Biochemist: The target is a DUF3168 domain-containing protein from Rhodobacterales: MSSPATELQDAIEAAVRADAALMAIIAGIYDRVPDRPWGAANGYISFGPWDSVSQEGGCQAIEDVSLQLDAWSNRTGRAHCEEIMQRLRRIMGQVQTDRHPIVARGDPFSQVLRDPNGLTLHGVLRYEFQMERYDG

The starting binder is a nanobody, numbered sequentially like the target: QVQLQESGGGLVQPGGSLRLSCAASGSISLILQMGWYRQTPGNQRELVATIQNDGRIKYADSLKGRFTISRENAENTVYLQMNSLKPEDTAIYYCKYFILGEGWDLEDYWGQGTQVTVSS

The two are predicted to dock like this:
């Protein structure tokens, strides 16, 4: 584990997999979405774009990490996707990293959108983190 | 595909006011969030304010009522009204748009920045 973004992704994945209530309503959390991602739950989580910028100046050991999580649901109505998003927001507010500690969390963007096909709900969750970088 | 046009920066005396604007044009299906950030030399860029398409607004705690973000629905334009300006507000101010593009892709766009200088 050599980067803040990688450690953060691993910590998020572990926290999701450890949440029994969340895992009961999703098929899984994926970095690379498989061909059949929906499972019996008719929902899943995927990692969206990452952006990581090292800062110069006063504190060169800080890295700004922007990440997106995508929640997907093809169940009827909005309730399923909204619950996935609520649980994700809780996890994202509490997740911790050991080697590259989180020192600040930005206010999240969180909305549920309907895909063009009219059937799929797409929850978009974006967080900004500031993380200390320790190379070792 | 999307172009941002910022205006309103400049030199102002302490206690003065400035209004920044940032208009978006191009292939946009939906603007999800608009915002203002600022950066001083040698420091990280910091949030000033955001406004979401559902009307939710957030301000950085340090700005407590001196700055107001608003939008013009018909013009895809975000504004930052800055009142009671202090020398510590001197920075480059950037607008940022988070949008759903024409292909239903989620996209981020940043302005090139506008300098605000508060000095006598």
């Amino acid at each position: 584990m050599s980067s803040p973004a990688t450690e953060l992704q691993d910590a998020i994945e572990a926290a999701v997999r450890a949440d029994a209530a969340l895992m009961a309503i999703i098929a899984g959390i994926y970095d690379r979405v498989p061909d059949r991602p929906w499972g019996a739950a008719n929902g899943y989580i995927s990692f969206g774009p990452w952006d990581s910028v090292s800062q110069e100046g006063g504190c060169q050991a800080i890295e700004d990490v922007s990440l997106q999580l995508d929640a997907w649901s093809n169940r009827t109505g909005r309730a399923h996707c909204e619950e996935i998003m609520q649980r994700l927001r809780r996890i994202m507010g509490q997740v911790q990293t050991d080697r590259h500690p989180i020192v600040a969390r930005g206010d999240p963007f969180s909305q549920v959108l309907r895909d063009p096909n009219g059937l799929t709900l797409h929850g978009v969750l974006r967080y900004e983190f500031q993380m200390e970088r320790y190379d070792g | 595909q999307v172009q941002l046009q910022e205006s309103g920066g400049g030199l102002v005396q302490p206690g003065g006011s400035l209004r920044l604007s940032c208009a978006a044009s191009g292939s946009i299906s939906l603007i999800l969030q608009m915002g203002w950030y600022r950066q001083t030399p040698g420091n990280q860029r910091e949030l000033v304010a955001t406004i979401q398409n559902d009307g939710r607004i957030k301000y950085a705690d340090s700005l407590k009522g001196r700055f107001t973000i608003s939008r013009e629905n018909a013009e895809n334009t975000v504004y930052l009204q800055m009142n009671s300006l202090k020398p510590e507000d001197t920075a480059i101010y950037y607008c940022k748009y988070f949008i759903l593009g024409e292909g239903w892709d989620l996209e981020d766009y940043w302005g090139q920045g506008t300098q605000v200088t508060v000095s006598s």

All structures and binding outcomes here come from computation, not experiment.

What do the CDR3 substitutions W104Y and L106W do?

Structural biologist: They give a far poorer predicted binder. W104 originally rests against the target's P116, and L106 against its V124. With a smaller ring at 104 and a bulkier residue at 106, the nanobody cannot be placed reliably.

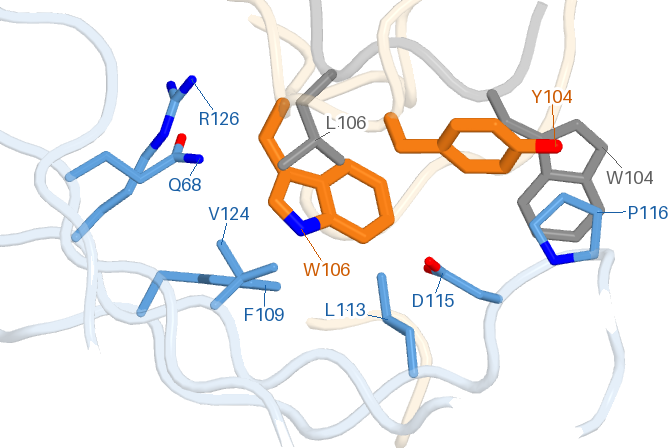
W104Y and L106W overlaid on the earlier pose near target P116 and V124, with old side chains gray, new ones orange and target residues blue. These views use one predicted model apiece and draw its polar contacts as dashes; the description keeps to bonds found in a majority of the models.

Biochemist: And W104Y with L106M?

Structural biologist: Again the modelled interface deteriorates sharply. Methionine is nearer leucine in size, yet no dependable pose emerges. Suspicion falls on the shared W104Y, though neither round isolates it.

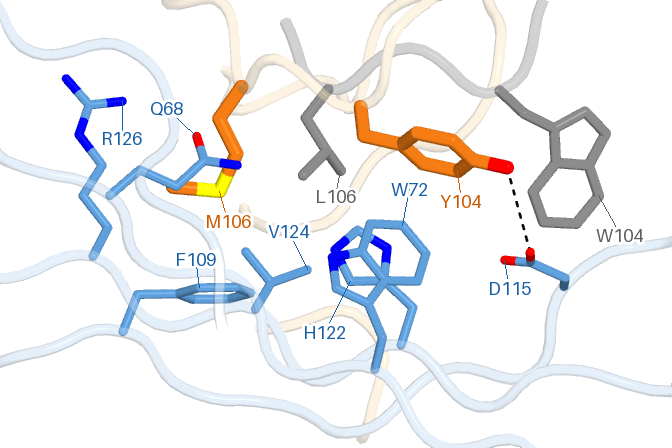
W104Y and L106M near target W72, H122 and V124.

Biochemist: What about L30Q in CDR1 with K58R in CDR2?

Structural biologist: This is a better predicted binder and becomes the template. Q30 grazes the target's L113, where leucine had no stable contact, and R58 keeps the salt bridge to its D107. The pose shifts, adding hydrogen bonds from binder Q52, R56 and the W104 backbone to the target's Q111, S110 backbone and Q68, respectively.

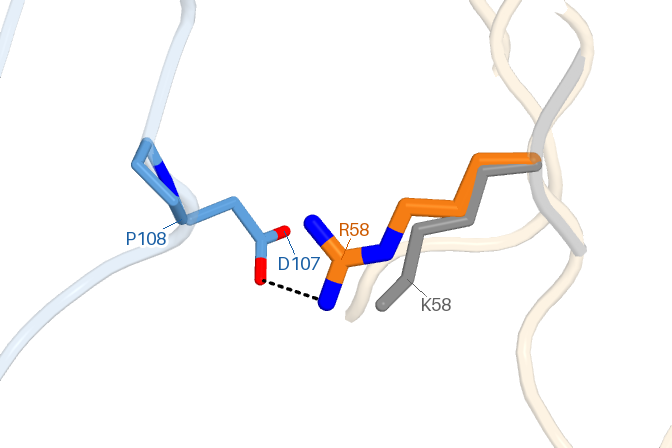
K58R beside target D107 and P108, with the old binder overlaid on the new pose.

Biochemist: How do L100Y and L106R in CDR3 fare?

Structural biologist: Predicted binding is far worse, and the pose uncertain. L100 only brushes target L113, but L106 nestles against target F109 and V124. A charge probably suits that hydrophobic patch badly, though the tyrosine may contribute.

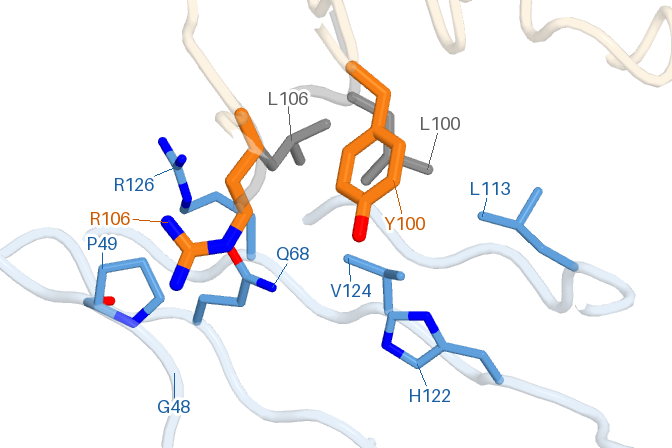
L100Y and L106R overlaid on the earlier pose near target L113, V124 and R126.

Biochemist: What does R58A do alone?

Structural biologist: The modelled interface deteriorates greatly. Alanine still touches target D107 but cannot pair with its charge. The binder shifts, and its W104 leaves the target's W72 and H122, suggesting that the salt bridge helps position the whole nanobody.

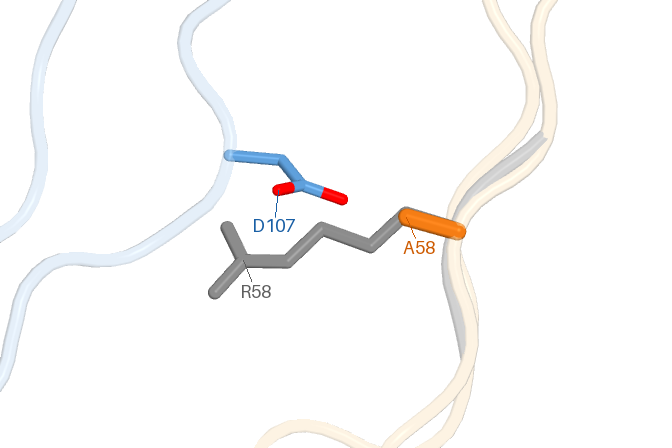
R58A beside target D107, with the old binder overlaid on the new pose.

Biochemist: And going back with R58K?

Structural biologist: Predicted binding is essentially unchanged, so R58 stays. Lysine also pairs with target D107, and either positive residue seems to serve. That points to L30Q as the source of the earlier gain, though its faint contact doesn't explain why.

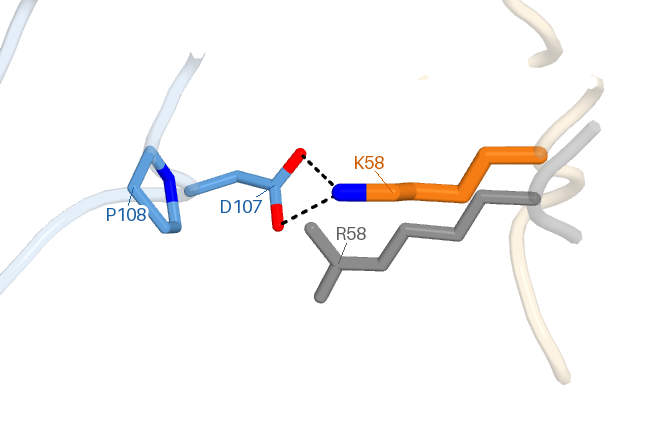
R58K beside target D107 and P108.

Biochemist: What happens with R58N and W104G?

Structural biologist: The variant is predicted to bind far worse. Neutral asparagine scarcely reaches target D107. Glycine gives up tryptophan's packing against the target's W72, D115, P116 and H122, and the pose moves. Either loss could be responsible.

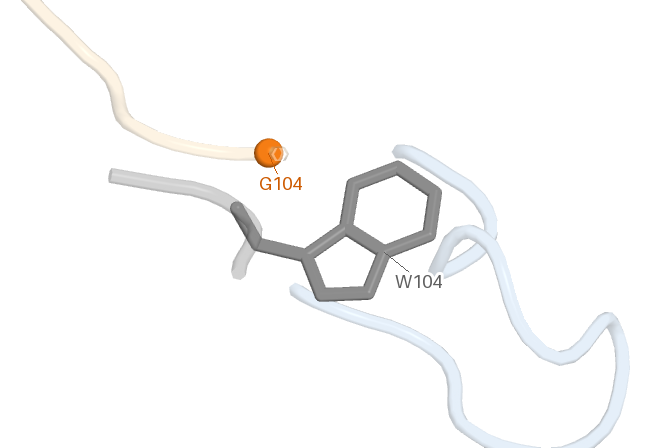
W104G, with the old binder overlaid on the new pose.

Biochemist: How about D105M in CDR3?

Structural biologist: The modelled interface holds about level, and the template stays. Methionine lies against target P49 as aspartate does, so this contact apparently needs no charge.

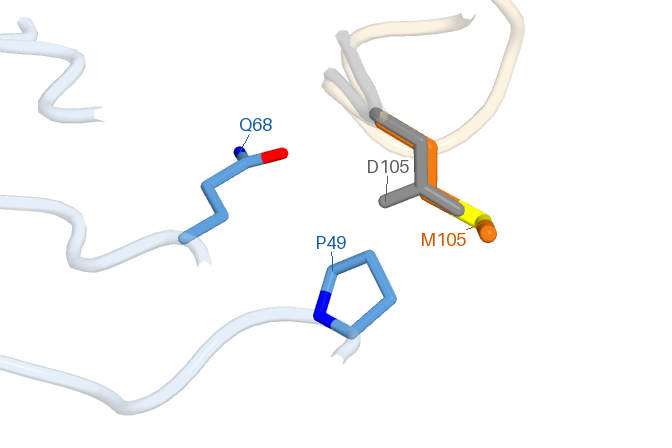
D105M near target P49 and Q68.

Biochemist: And Q30K with W104G?

Structural biologist: That is a much poorer predicted binder. Lysine skims target L113 just as glutamine does, while glycine retains only a trace of contact with target P116, and the pose shifts. With binder R58 intact this time, the missing tryptophan ring is the likelier cause.

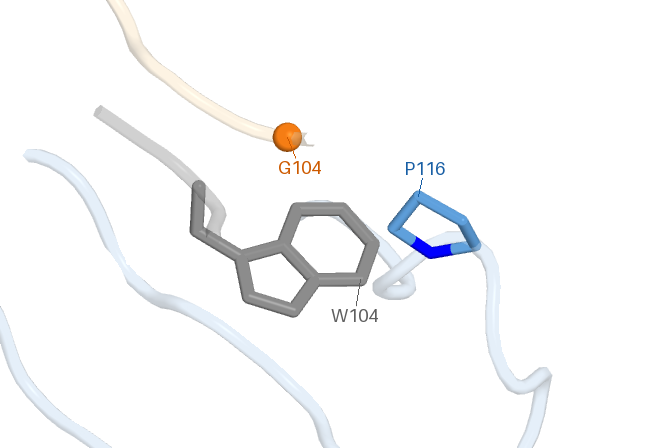
W104G near target P116, with the old binder overlaid on the new pose.

Biochemist: What comes of E107S in CDR3?

Structural biologist: Predicted binding worsens greatly. Glutamate only grazes target R126, and serine has no lasting contact, so direct contacts explain little. The binder shifts and its K96 approaches target R126; perhaps the acid helps offset those positive charges.

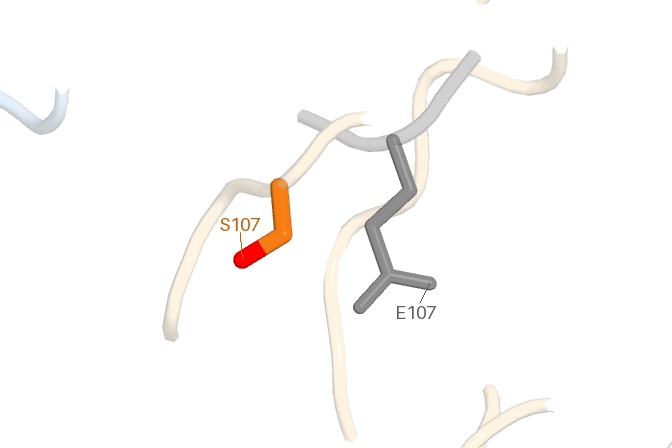
E107S in the binder.

Biochemist: What about Q33Y in CDR1 with D54V in CDR2?

Structural biologist: The modelled interface deteriorates severely. Tyrosine keeps the packing against target F109 and adds a hydrogen bond to its R126, while valine, like aspartate, hardly meets its Q111. But the pose moves, and binder Q52, R56 and W104 lose their hydrogen bonds. A new bond can come with losses elsewhere.

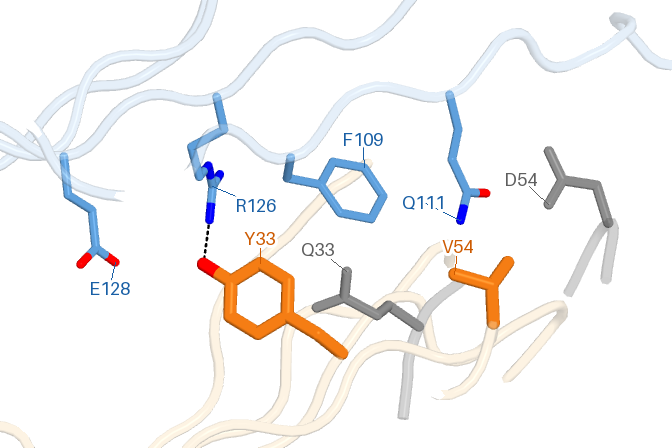
Q33Y and D54V near target F109, Q111 and R126.

Biochemist: And D108Q in CDR3?

Structural biologist: It is predicted to bind worse. Aspartate forms a salt bridge with the target's R126 while sitting near its negative E128. Glutamine removes both the attraction and the repulsion, and the attraction seems to matter more.

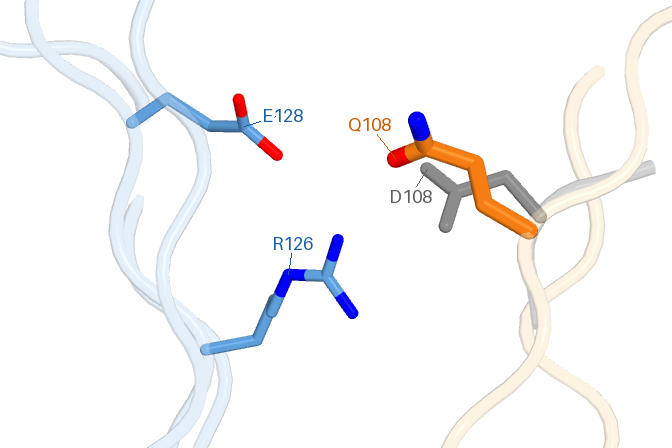
D108Q beside target R126 and E128.

Biochemist: What does D105E do?

Structural biologist: Predicted binding hardly changes, and D105 is retained. The longer acid still leans on target P49, reinforcing the impression of a tolerant position.

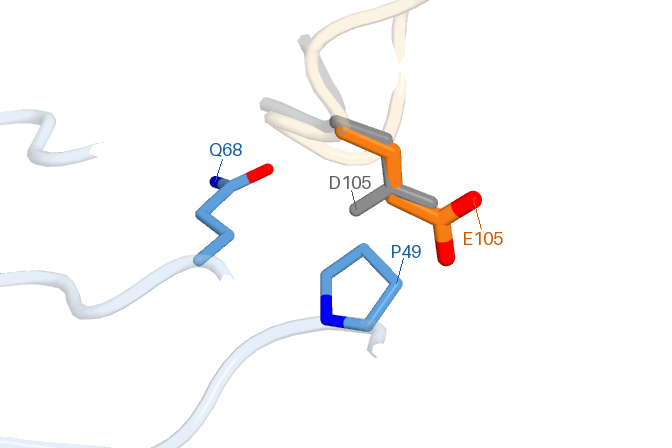
D105E near target P49 and Q68.

Biochemist: How do D54F and R56S in CDR2 fare?

Structural biologist: They make a poorer predicted binder. Phenylalanine meets target Q111 more fully than aspartate, but serine loses arginine's hydrogen bond to the target's S110 backbone, and binder L106 slips off target V124. This round cannot separate the two substitutions.

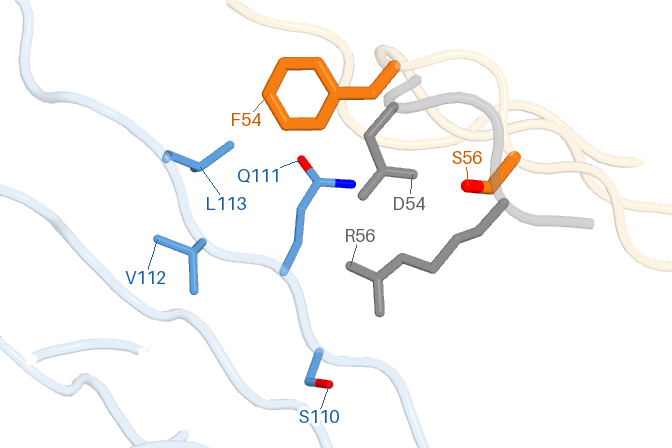
D54F and R56S near target S110 and Q111.

Biochemist: And W104R alone?

Structural biologist: The nanobody is predicted to bind far worse. Arginine still lies against the target's D115 and P116, but loses its W72 and H122 and the backbone hydrogen bond to its Q68 as the pose shifts. A long charged chain apparently cannot replace a broad aromatic face beside those rings.

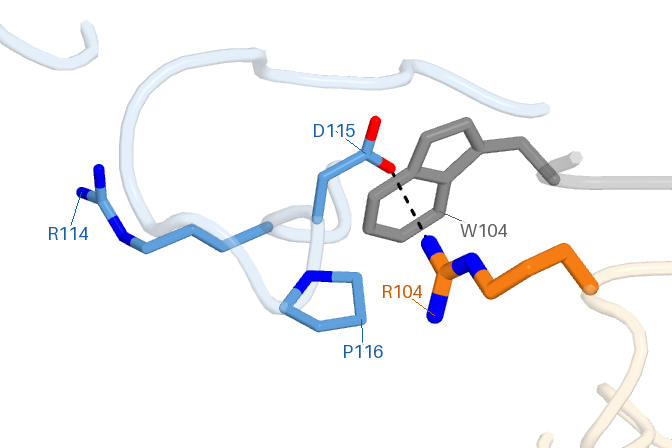
W104R near target D115 and P116, with the old binder overlaid on the new pose.

Biochemist: What about L32H in CDR1 with D105V?

Structural biologist: The result is a far poorer predicted binder, with no trustworthy pose. L32 sits against the target's hydrophobic F109 and L113, where polar histidine may fit badly. Position 105, beside target P49, has tolerated other substitutions, but branched valine could still disturb the loop.

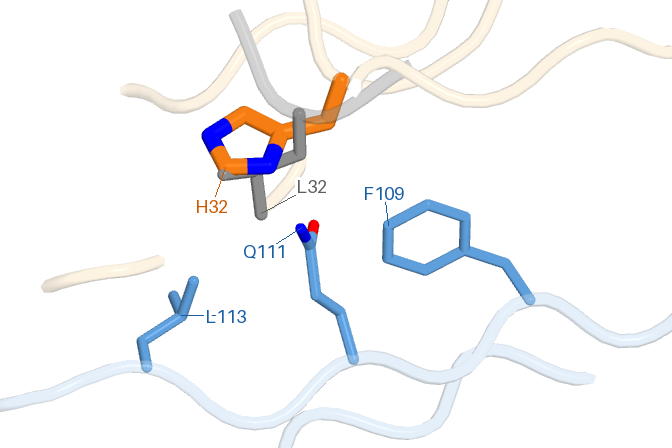
L32H near target F109, Q111 and L113.

Biochemist: And R56K with F98M in CDR3?

Structural biologist: The modelled interface improves, and both substitutions enter the template. Methionine keeps phenylalanine's contacts with target F109 and R126, while lysine gives up the hydrogen bond to target S110. Binder L106 gains packing against target Q68, but binder Q52 loses its hydrogen bond and W104 some packing. Flexible methionine may fit more easily, though the contacts don't clearly explain the gain.

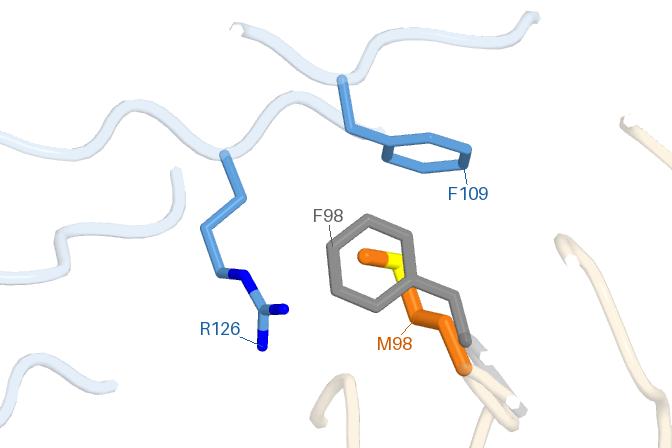
F98M beside target F109 and R126.

Biochemist: What does N53S in CDR2 do?

Structural biologist: It is predicted to bind better and is carried forward. Serine keeps asparagine's hydrogen bond to target Q111, and binder Q52 regains its own bond to that residue. The smaller side chain plausibly leaves room for both.

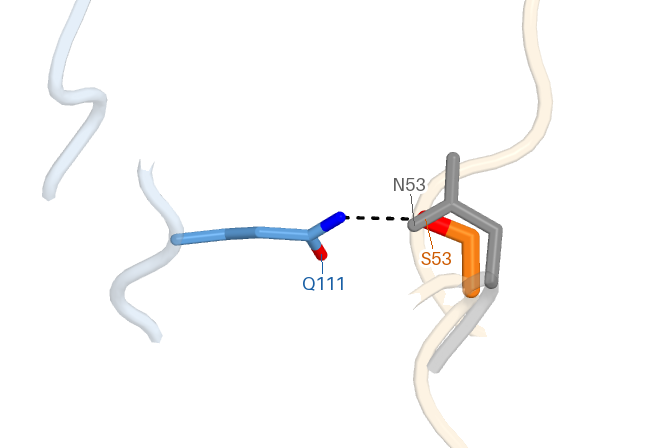
N53S beside target Q111.

Biochemist: Which design comes out best overall?

Structural biologist: The one carrying L30Q, N53S, R56K, K58R and F98M, a far better predicted binder than the start, with a confidently modelled interface: QVQLQESGGGLVQPGGSLRLSCAASGSISQILQMGWYRQTPGNQRELVATIQSDGKIRYADSLKGRFTISRENAENTVYLQMNSLKPEDTAIYYCKYMILGEGWDLEDYWGQGTQVTVSS

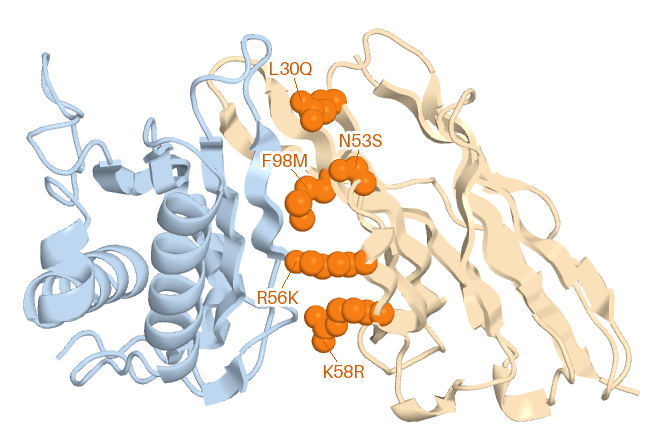
The final complex, with the target pale blue, the binder pale orange and side chains that differ from the start as orange spheres.

Biochemist: So what does this target want from a binder?

Structural biologist: The predictions favor hydrophobic cover across its strands: binder L32, M98 and L106 around target F109, L113 and V124, and tryptophan at 104 against target W72 and H122. They also favor complementary charges, with arginine or lysine at 58 for target D107, aspartate at 108 for target R126, and glutamate kept at binder position 107. Binder Q52 and a small polar residue at 53 supply hydrogen bonds to target Q111, and glutamine seems preferable to leucine at 30. Binder position 105 accepts aspartate, glutamate or methionine.

The predictions argue against replacing the binder's W104 or neutralizing its positions 58, 107 or 108. Less certainly, since those substitutions come in pairs, they also disfavor polar or charged side chains at 32 and 106.